# Nanobody mutations at the interface with a GIY-YIG domain-containing protein

The target is a GIY-YIG domain-containing protein from unclassified Elusimicrobiota.

Target sequence: MFRIILSERRYRFQPEALRAHAPRRPGVYLLLAGDGGAPKVLYVGAAIPGRGETVYAALAGHLMGNLRPNKTDLLKHARDLYFEFLAEADVSAPEDYLDIAGALAARTPPCIKPPGKGLASGRYDSVSLEVS

Starting nanobody, numbered sequentially along the chain: QVKLQESGGGLVQPGESLTLSCAVSVRISSIFIMGWYRQAPGKQREMVASIFNDSDPFYLDSVKGRFTVSRDNTKNTVKLQMNSLKPEDTAIYYCNAERVSPFKSAEYWGQGTQVTVSS

Modelled complex:
Amino acid sequence: MFRIILSERRYRFQPEALRAHAPRRPGVYLLLAGDGGAPKVLYVGAAIPGRGETVYAALAGHLMGNLRPNKTDLLKHARDLYFEFLAEADVSAPEDYLDIAGALAARTPPCIKPPGKGLASGRYDSVSLEVS
Amino acid sequence: QVKLQESGGGLVQPGESLTLSCAVSVRISSIFIMGWYRQAPGKQREMVASIFNDSDPFYLDSVKGRFTVSRDNTKNTVKLQMNSLKPEDTAIYYCNAERVSPFKSAEYWGQGTQVTVSS
């Protein structure tokens, strides 16, 4: 079981909000559709420690089209785009972020699945989350 | 290594215009976020304008309608057209480039160019 804290709020998926709020550190992020009800998860991704990766650079890549889904792909599913990220997590290994992302995706299946094998390290038979 | 060199700063009267230029030592491609920041004495550095790839530029509210950022990828330059200059625009202006690759980024800064609007 991983104890996690998500970002205080959902931020608009726009250049200013990315620069102001997206962490320049590894972690897990979500791309979300609109509001006015339960938010729809469009995509879940992870930036892995030890690889020089950051949530900010991943989100910027999605916005600029360096990563799929890009903004065009996301707008096929929603008019209004937002992001959230993992503020804190009780991880013991860098790969644990993949398992956290996979567990988040299992809770609310994203409209767009990550390419390849997806979000699992293979280190655990099952993954559960305690969200604060 | 990306190197940035600003030019076009100077001393002007209120209401006049200046064009800042930033020469970039490498080809500017769609993976670069280009921007202009400024820092006045005793104040924190603030973003003035930013341009993501081909998307609409972002501008600081106090410069909207007066400043225009543009990039010319064939000449490897970024420009800031500053119209209707005010004494409050007096600052050192810095060019910024951020290279975004999958999951990674690197940020580069120029040395800055002084803009002074006399009163």

None of these binders has been made or assayed, so all structures and binding effects are predictions.

## CDR3 position 103 and CDR2 position 58

Mutating binder phenylalanine 103 to tyrosine greatly loosens the predicted grip on the target. Phe103 lies against target Ala47, Glu53, Ala58 and Leu67 and forms a backbone hydrogen bond with Thr54. The variant cannot be placed reliably, so contacts do not explain the cost of the added hydroxyl. The starting sequence remains the working design.

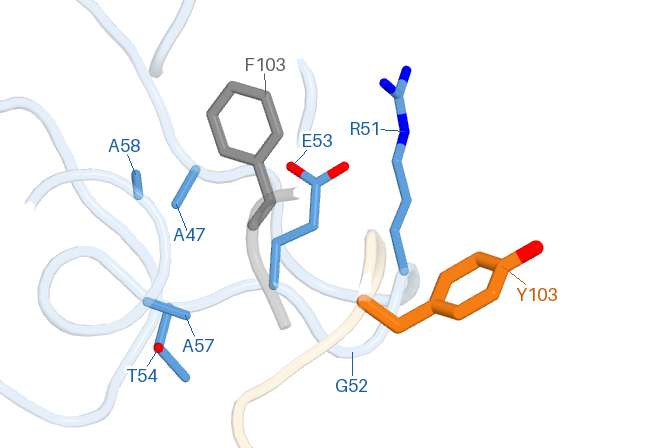
Phenylalanine 103 (gray) to tyrosine (orange), overlaid on the earlier pose beside target Ala47, Glu53, Thr54 and Ala58 (blue). Dashes in these pictures mark polar contacts in a single prediction; a bond that most other predictions lack is treated as absent in the text.

In the modelled complex, binder phenylalanine 58 to tyrosine is roughly affinity-neutral. Either ring rests against target Glu16, and the hydroxyl finds no new partner. Phe58 stays.

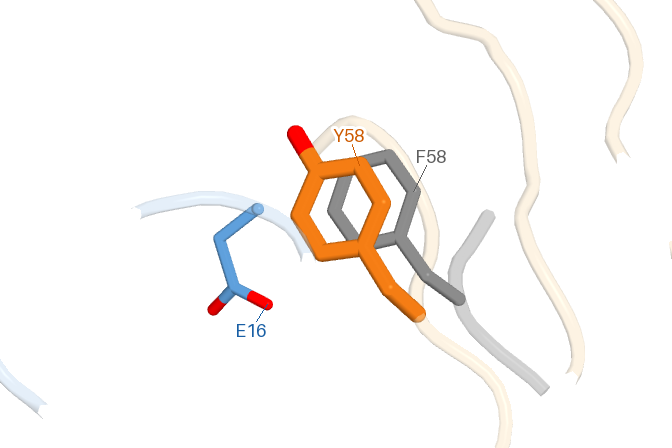
Phenylalanine 58 to tyrosine beside target Glu16.

Following mutation of phenylalanine 103 to isoleucine, the binder is predicted to bind more weakly. No dependable pose emerges, but a smaller, branched side chain may cover the surface between target Ala47 and Leu67 less well than a ring. Phe103 is retained.

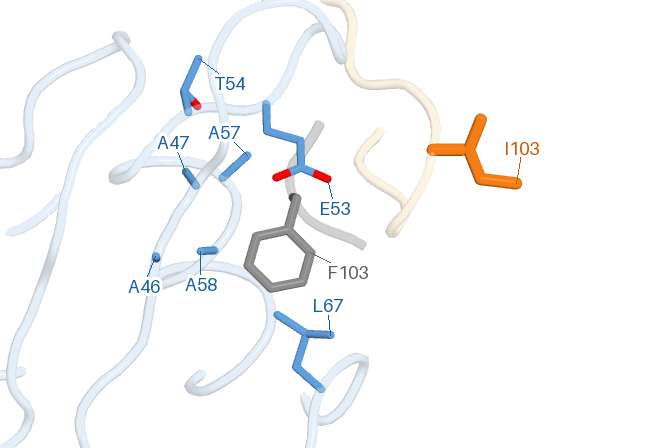
Phenylalanine 103 to isoleucine, overlaid on the earlier pose near target Ala47, Glu53, Ala58 and Leu67.

## CDR1, CDR2 and the CDR3 tip

Changing binder isoleucine 33 to alanine is expected to raise binding. Ile33 contacts target Met64, whereas Ala33 meets Arg19. Binder Phe32 gains packing with target Pro15, Ala60 and Leu63, while binder Phe52 leaves Leu63 and Met64 and binder Met47 leaves Arg19. Removing bulk may let the neighboring Phe32 ring settle against the target helices. Ala33 enters the working design.

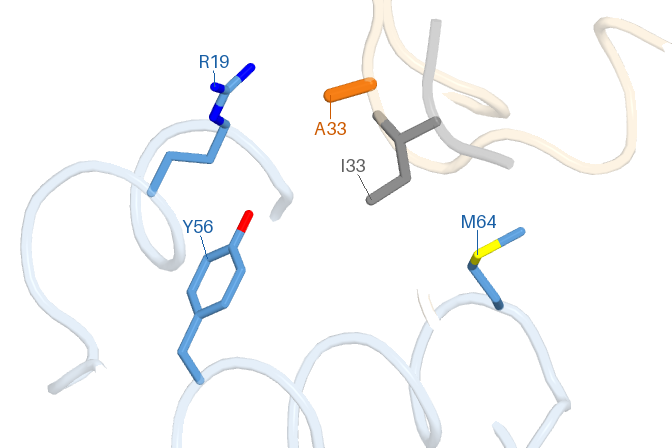
Isoleucine 33 to alanine near target Arg19, Tyr56 and Met64.

Grafting aspartate 56 to serine onto the working design improves its predicted grip. Asp56 has no stable partner, and Ser56 only grazes target Pro15. Binder Met47 and Ser50 replace Ala33 and Tyr37 in packing and hydrogen bonding with target Arg19. Binder Asn53 reaches target Met64, and binder Phe32 loses Leu63. The benefit may come from this rearrangement, or from removing a negative charge from the loop facing target Glu16. Ser56 is kept.

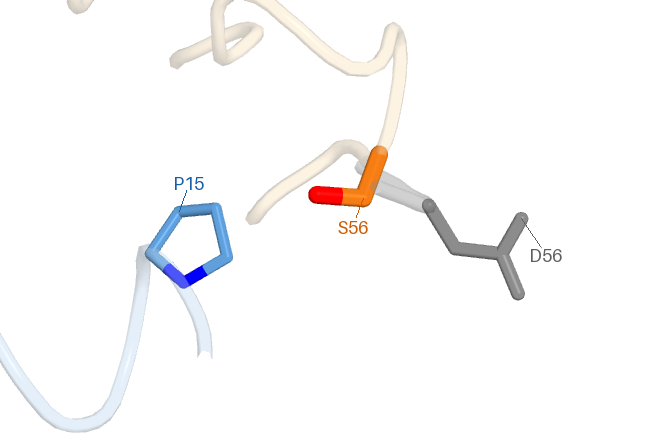
Aspartate 56 to serine beside target Pro15.

For the binder in complex, combining serine 30 to asparagine, asparagine 53 to phenylalanine, proline 102 to glycine and phenylalanine 103 to tyrosine is predicted to enhance affinity. Phe53 covers hydrophobic target Leu63 as well as Met64. Asn30 remains peripheral, Gly102 gives up the proline's packing against target Leu67, and Tyr103 preserves the phenylalanine's contacts. Binder Val100 gains target Met64, while binder Asp54 draws back from Pro15.

The new ring at 53 plausibly helps, but this step isolates no mutation. All four are carried forward, including a tyrosine that fares badly alone in the starting sequence.

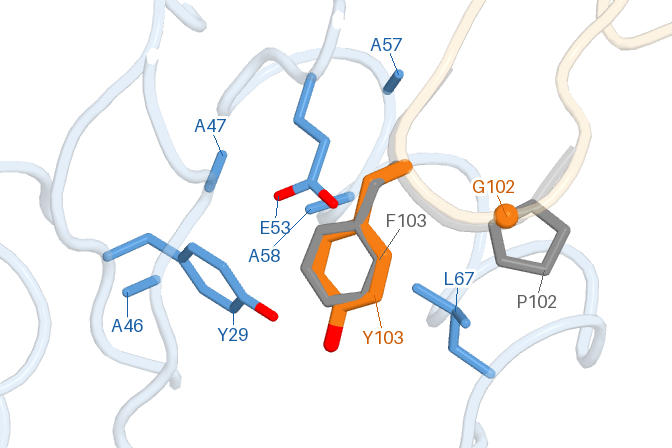
Phenylalanine 103 to tyrosine and proline 102 to glycine near target Ala47, Glu53, Ala57 and Leu67.

Following mutation of aspartate 54 to phenylalanine, the binder is computed to bind far more weakly. Asp54 skims target Pro15, and the ring merely brushes Leu63. Binder Ser55 gains contacts with target Pro15 and Glu16, but binder Phe53 and Met47 lose Leu63 and Arg19, respectively. The bulky ring may disturb the loop while burying little of itself. Asp54 stays.

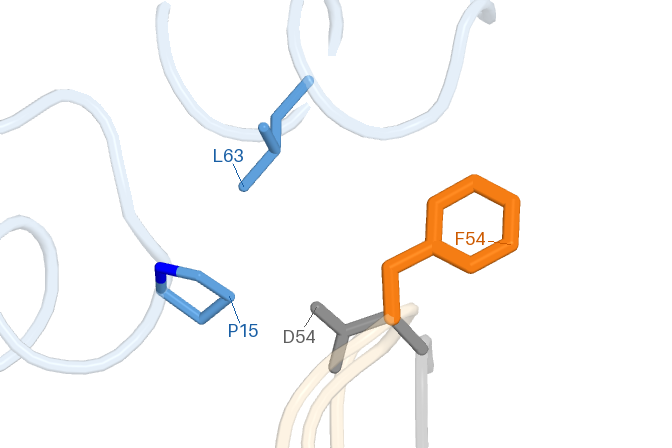
Aspartate 54 to phenylalanine near target Pro15 and Leu63.

Changing binder tyrosine 103 to isoleucine is expected to lower binding sharply. The backbone hydrogen bond to target Thr54 survives, as does packing with Glu53, Ala58 and Leu67, but contact with Ala47 disappears. Although binder Lys104 gains packing against target Arg51, the ring's reach appears to matter more. Tyr103 is retained.

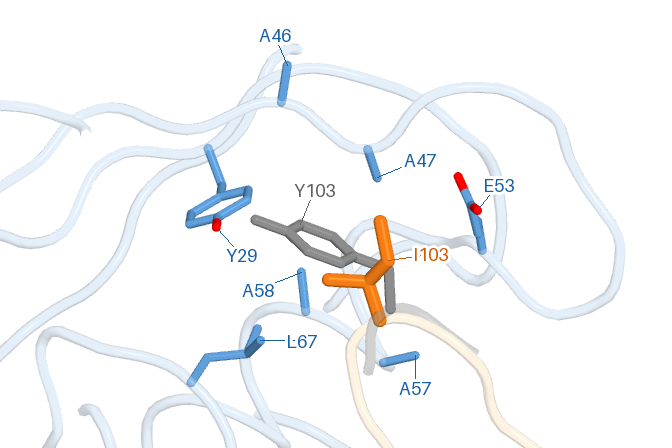
Tyrosine 103 to isoleucine among target Ala47, Glu53, Ala58 and Leu67.

## The helical surface around target Pro15, Arg19 and Met64

Grafting phenylalanine 52 to methionine onto the working design loosens its predicted grip. Phe52 spans target Pro15, Glu16 and Arg19, whereas methionine misses Glu16. Binder Phe32 also loses Pro15, and binder Met47 loses Arg19. A flat, rigid ring probably supports this cluster better than a flexible chain, and Phe52 stays.

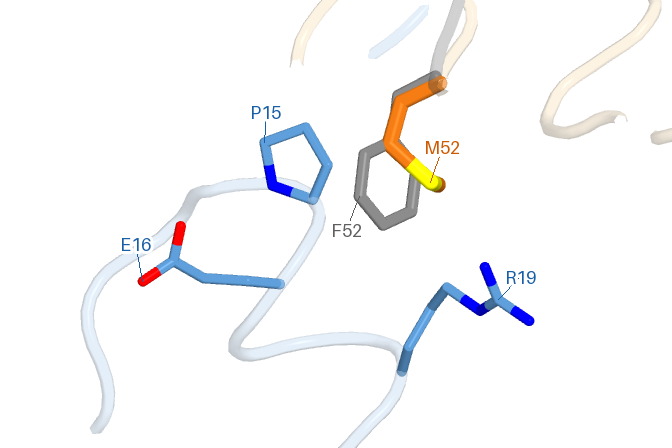
Phenylalanine 52 to methionine beside target Pro15, Glu16 and Arg19.

In the modelled complex, binder alanine 33 to serine is about affinity-neutral. Both small side chains only brush target Arg19, and the hydroxyl adds no hydrogen bond across the interface. Ala33 remains.

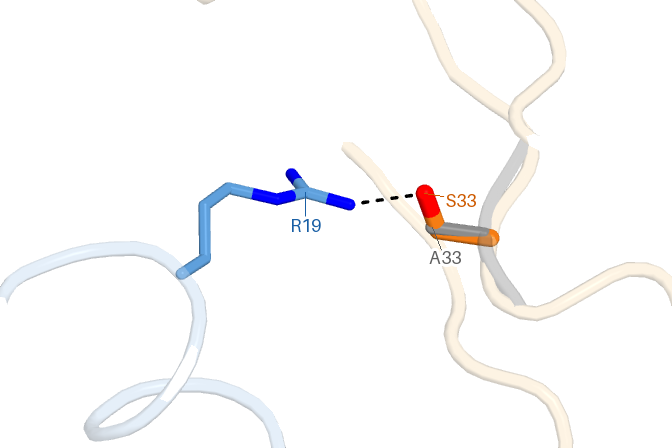
Alanine 33 to serine beside target Arg19.

Following mutation of phenylalanine 32 to tyrosine, the binder is predicted to bind about as strongly as before. Both rings contact target Pro15, Tyr56, Ala60 and Met64. Tyrosine adds a hydrogen bond to the Pro15 backbone, and binder Glu98 gains a salt bridge with target Arg19. The cost of stripping water from these polar groups may cancel the gains. Phe32 is kept.

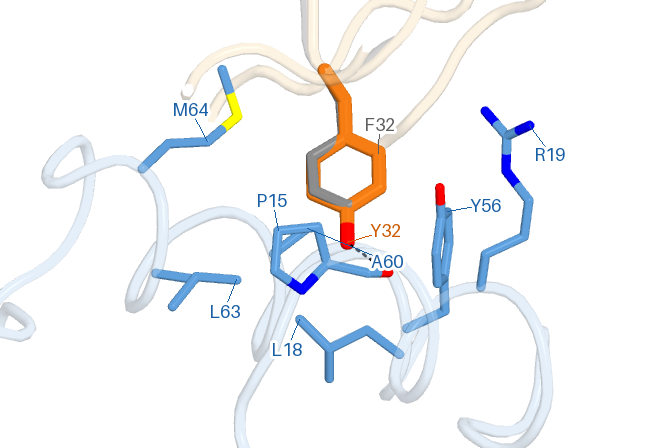
Phenylalanine 32 to tyrosine among target Pro15, Tyr56, Ala60 and Met64.

Introducing phenylalanine 32 to proline, phenylalanine 58 to tyrosine, glycine 102 to glutamine and tyrosine 103 to lysine into the binder is expected to lower binding greatly. The variant has no reliable pose. Losing the well-packed rings at 32 and 103 is a likely cause, though the four effects cannot be separated. None is adopted.

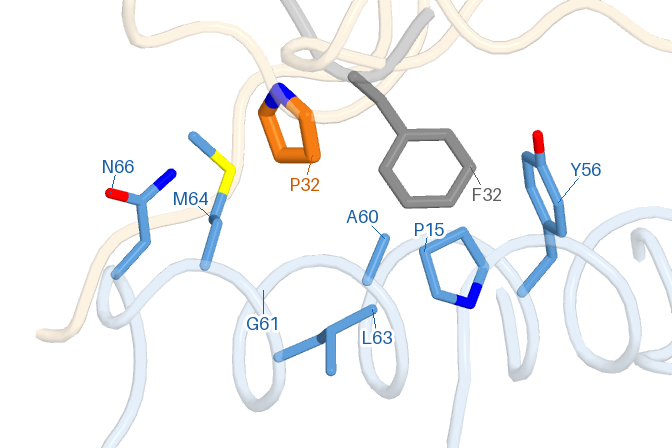
Phenylalanine 32 to proline near target Pro15, Tyr56, Ala60 and Met64.

Grafting phenylalanine 32 to asparagine onto the working design weakens its computed grip. Asn32 hydrogen bonds to target Tyr56 and still meets Met64, but no longer packs against Pro15, Tyr56 or Ala60. Binder Phe52 and Phe58 both lose target Glu16. A polar contact seems a poor substitute for broad aromatic coverage, and Phe32 stays.

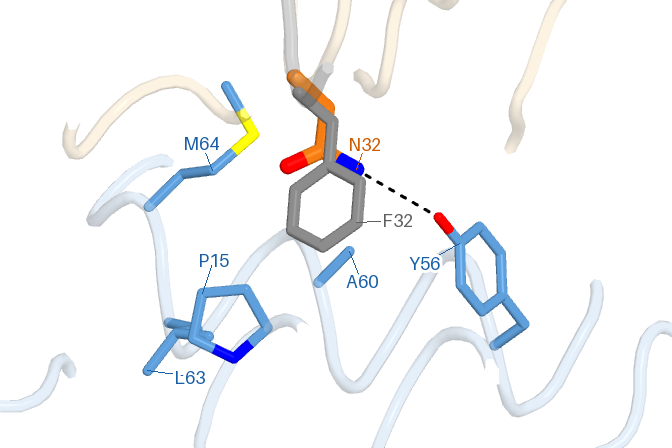
Phenylalanine 32 to asparagine near target Pro15, Tyr56, Ala60 and Met64.

For the binder in complex, combining phenylalanine 32 to tryptophan, phenylalanine 53 to leucine, serine 56 to threonine and tyrosine 103 to aspartate is predicted to reduce affinity severely. Aspartate would replace a packed ring with a negative charge near target Glu53, and tryptophan might crowd the helices. With several mutations and no trustworthy pose, both explanations are conjecture. The working design is unchanged.

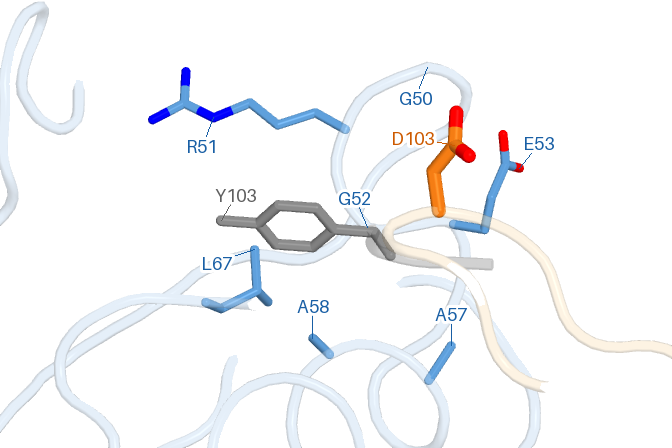
Tyrosine 103 to aspartate near target Glu53, Ala57, Ala58 and Leu67.

Following mutation of phenylalanine 53 to aspartate, the binder is predicted to bind much more weakly. Its placement becomes uncertain, but Phe53 lies against target Leu63 and Met64, nonpolar residues that would probably offer a carboxylate little compensation for leaving water. Phe53 remains.

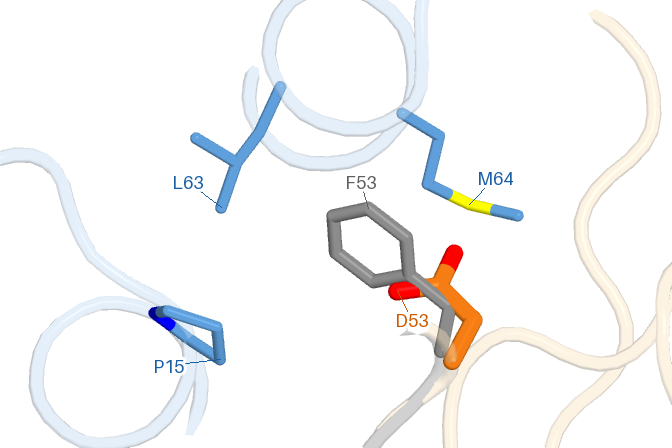
Phenylalanine 53 to aspartate, overlaid on the earlier pose near target Pro15, Leu63 and Met64.

## CDR3 beside target Arg24, Tyr56 and Ala57

Introducing phenylalanine 58 to isoleucine, glutamate 98 to tyrosine, glycine 102 to tyrosine and serine 105 to glycine into the binder is expected to leave binding essentially intact. Tyr98 still lies against target Tyr56 but forfeits the hydrogen bond to it and the salt bridge with Arg24. Ile58 contacts target Arg19 as well as Glu16, Tyr102 rests on target Leu67, and Gly105 remains marginal.

Binder Tyr37 replaces Ser50 in bonding to Arg19, while binder Val100 and Tyr103 lose target Met64 and Ala47, respectively. Gains and losses may balance, and the step is not carried forward.

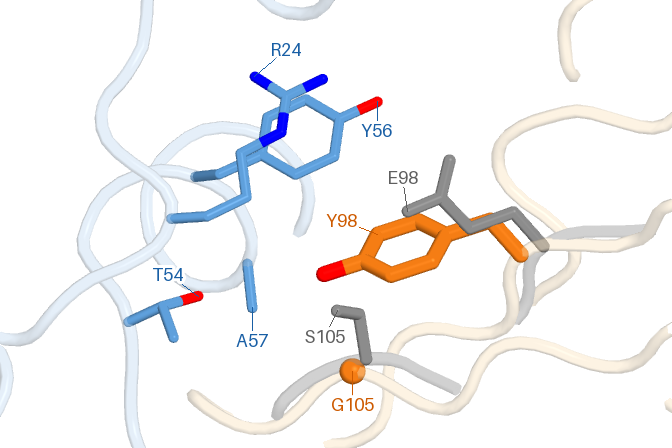
Glutamate 98 to tyrosine and serine 105 to glycine near target Arg24, Tyr56 and Ala57.

Grafting phenylalanine 58 to tyrosine, valine 100 to serine, glycine 102 to tyrosine and serine 105 to histidine onto the working design greatly loosens its predicted grip. Ser100 keeps target Ala57 and the backbone hydrogen bond to Asn66 but loses Ala60 and Met64. Tyr58 and Tyr102 make only glancing contacts.

Binder His105 settles against target Tyr56, while binder Glu98 loses its packing there and switches its salt bridge from target Arg24 to Arg19. Binder Tyr103 loses target Ala47. Reduced nonpolar packing at 100 may contribute, but it is not tested alone. The mutations are discarded.

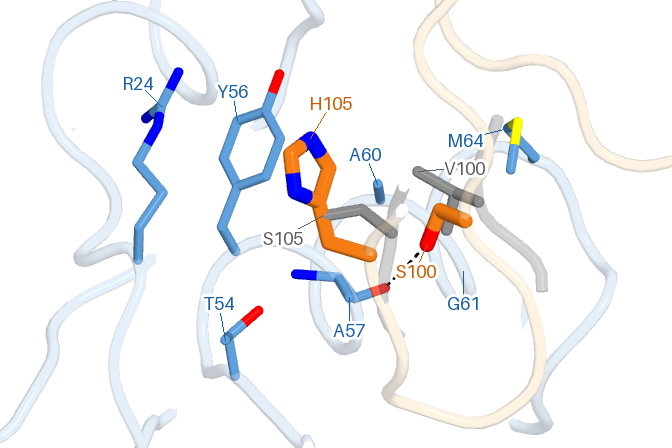
Valine 100 to serine and serine 105 to histidine near target Arg24, Tyr56, Ala60 and Met64.

## The whole interface

The best design carries serine 30 to asparagine, isoleucine 33 to alanine, asparagine 53 to phenylalanine, aspartate 56 to serine, proline 102 to glycine and phenylalanine 103 to tyrosine. It is predicted to bind far better than the starting nanobody, with a confidently modelled interface.

Final sequence: QVKLQESGGGLVQPGESLTLSCAVSVRISNIFAMGWYRQAPGKQREMVASIFFDSSPFYLDSVKGRFTVSRDNTKNTVKLQMNSLKPEDTAIYYCNAERVSGYKSAEYWGQGTQVTVSS

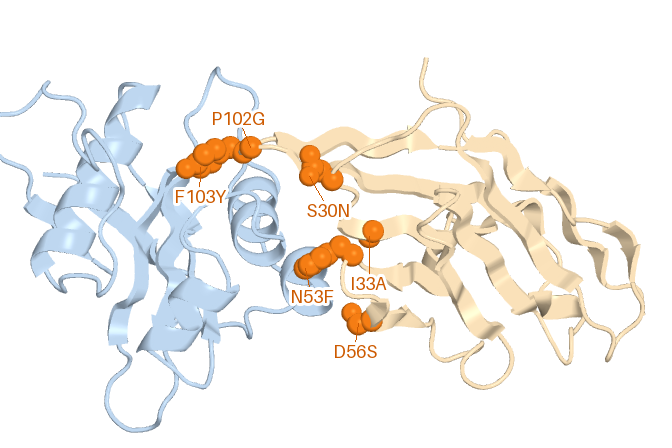
The final complex, with the target pale blue, the binder pale orange and side chains that differ from the start as orange spheres.

The predictions favor a binder that lays aromatic rings across the target helices. These are phenylalanine or tyrosine at 32 against target Pro15, Tyr56, Ala60 and Met64, phenylalanine at 52 against Pro15, Glu16 and Arg19, and phenylalanine at 53 against Leu63 and Met64. Another ring at binder position 103 spans target Ala47 to Leu67 while its backbone pairs with Thr54, although tolerance of tyrosine there depends on the surrounding sequence. Small residues suit binder position 33, and serine is preferred to aspartate at 56.

In support, binder Val100 supplies nonpolar packing and a backbone hydrogen bond to target Asn66. Binder Met47 and Ser50 engage target Arg19, and binder Lys104 bonds to the backbone of target Arg51. Binder Phe58 and Glu98 appear more replaceable, the latter judged only alongside other mutations.

The predictions argue against isoleucine at binder position 103, asparagine at 32, methionine at 52, aspartate at 53 and phenylalanine at 54. Charged residues at 103 and serine at 100 are also suspect, although they occur only in combinations. Overall, they favor preserving broad nonpolar packing over adding individual polar contacts.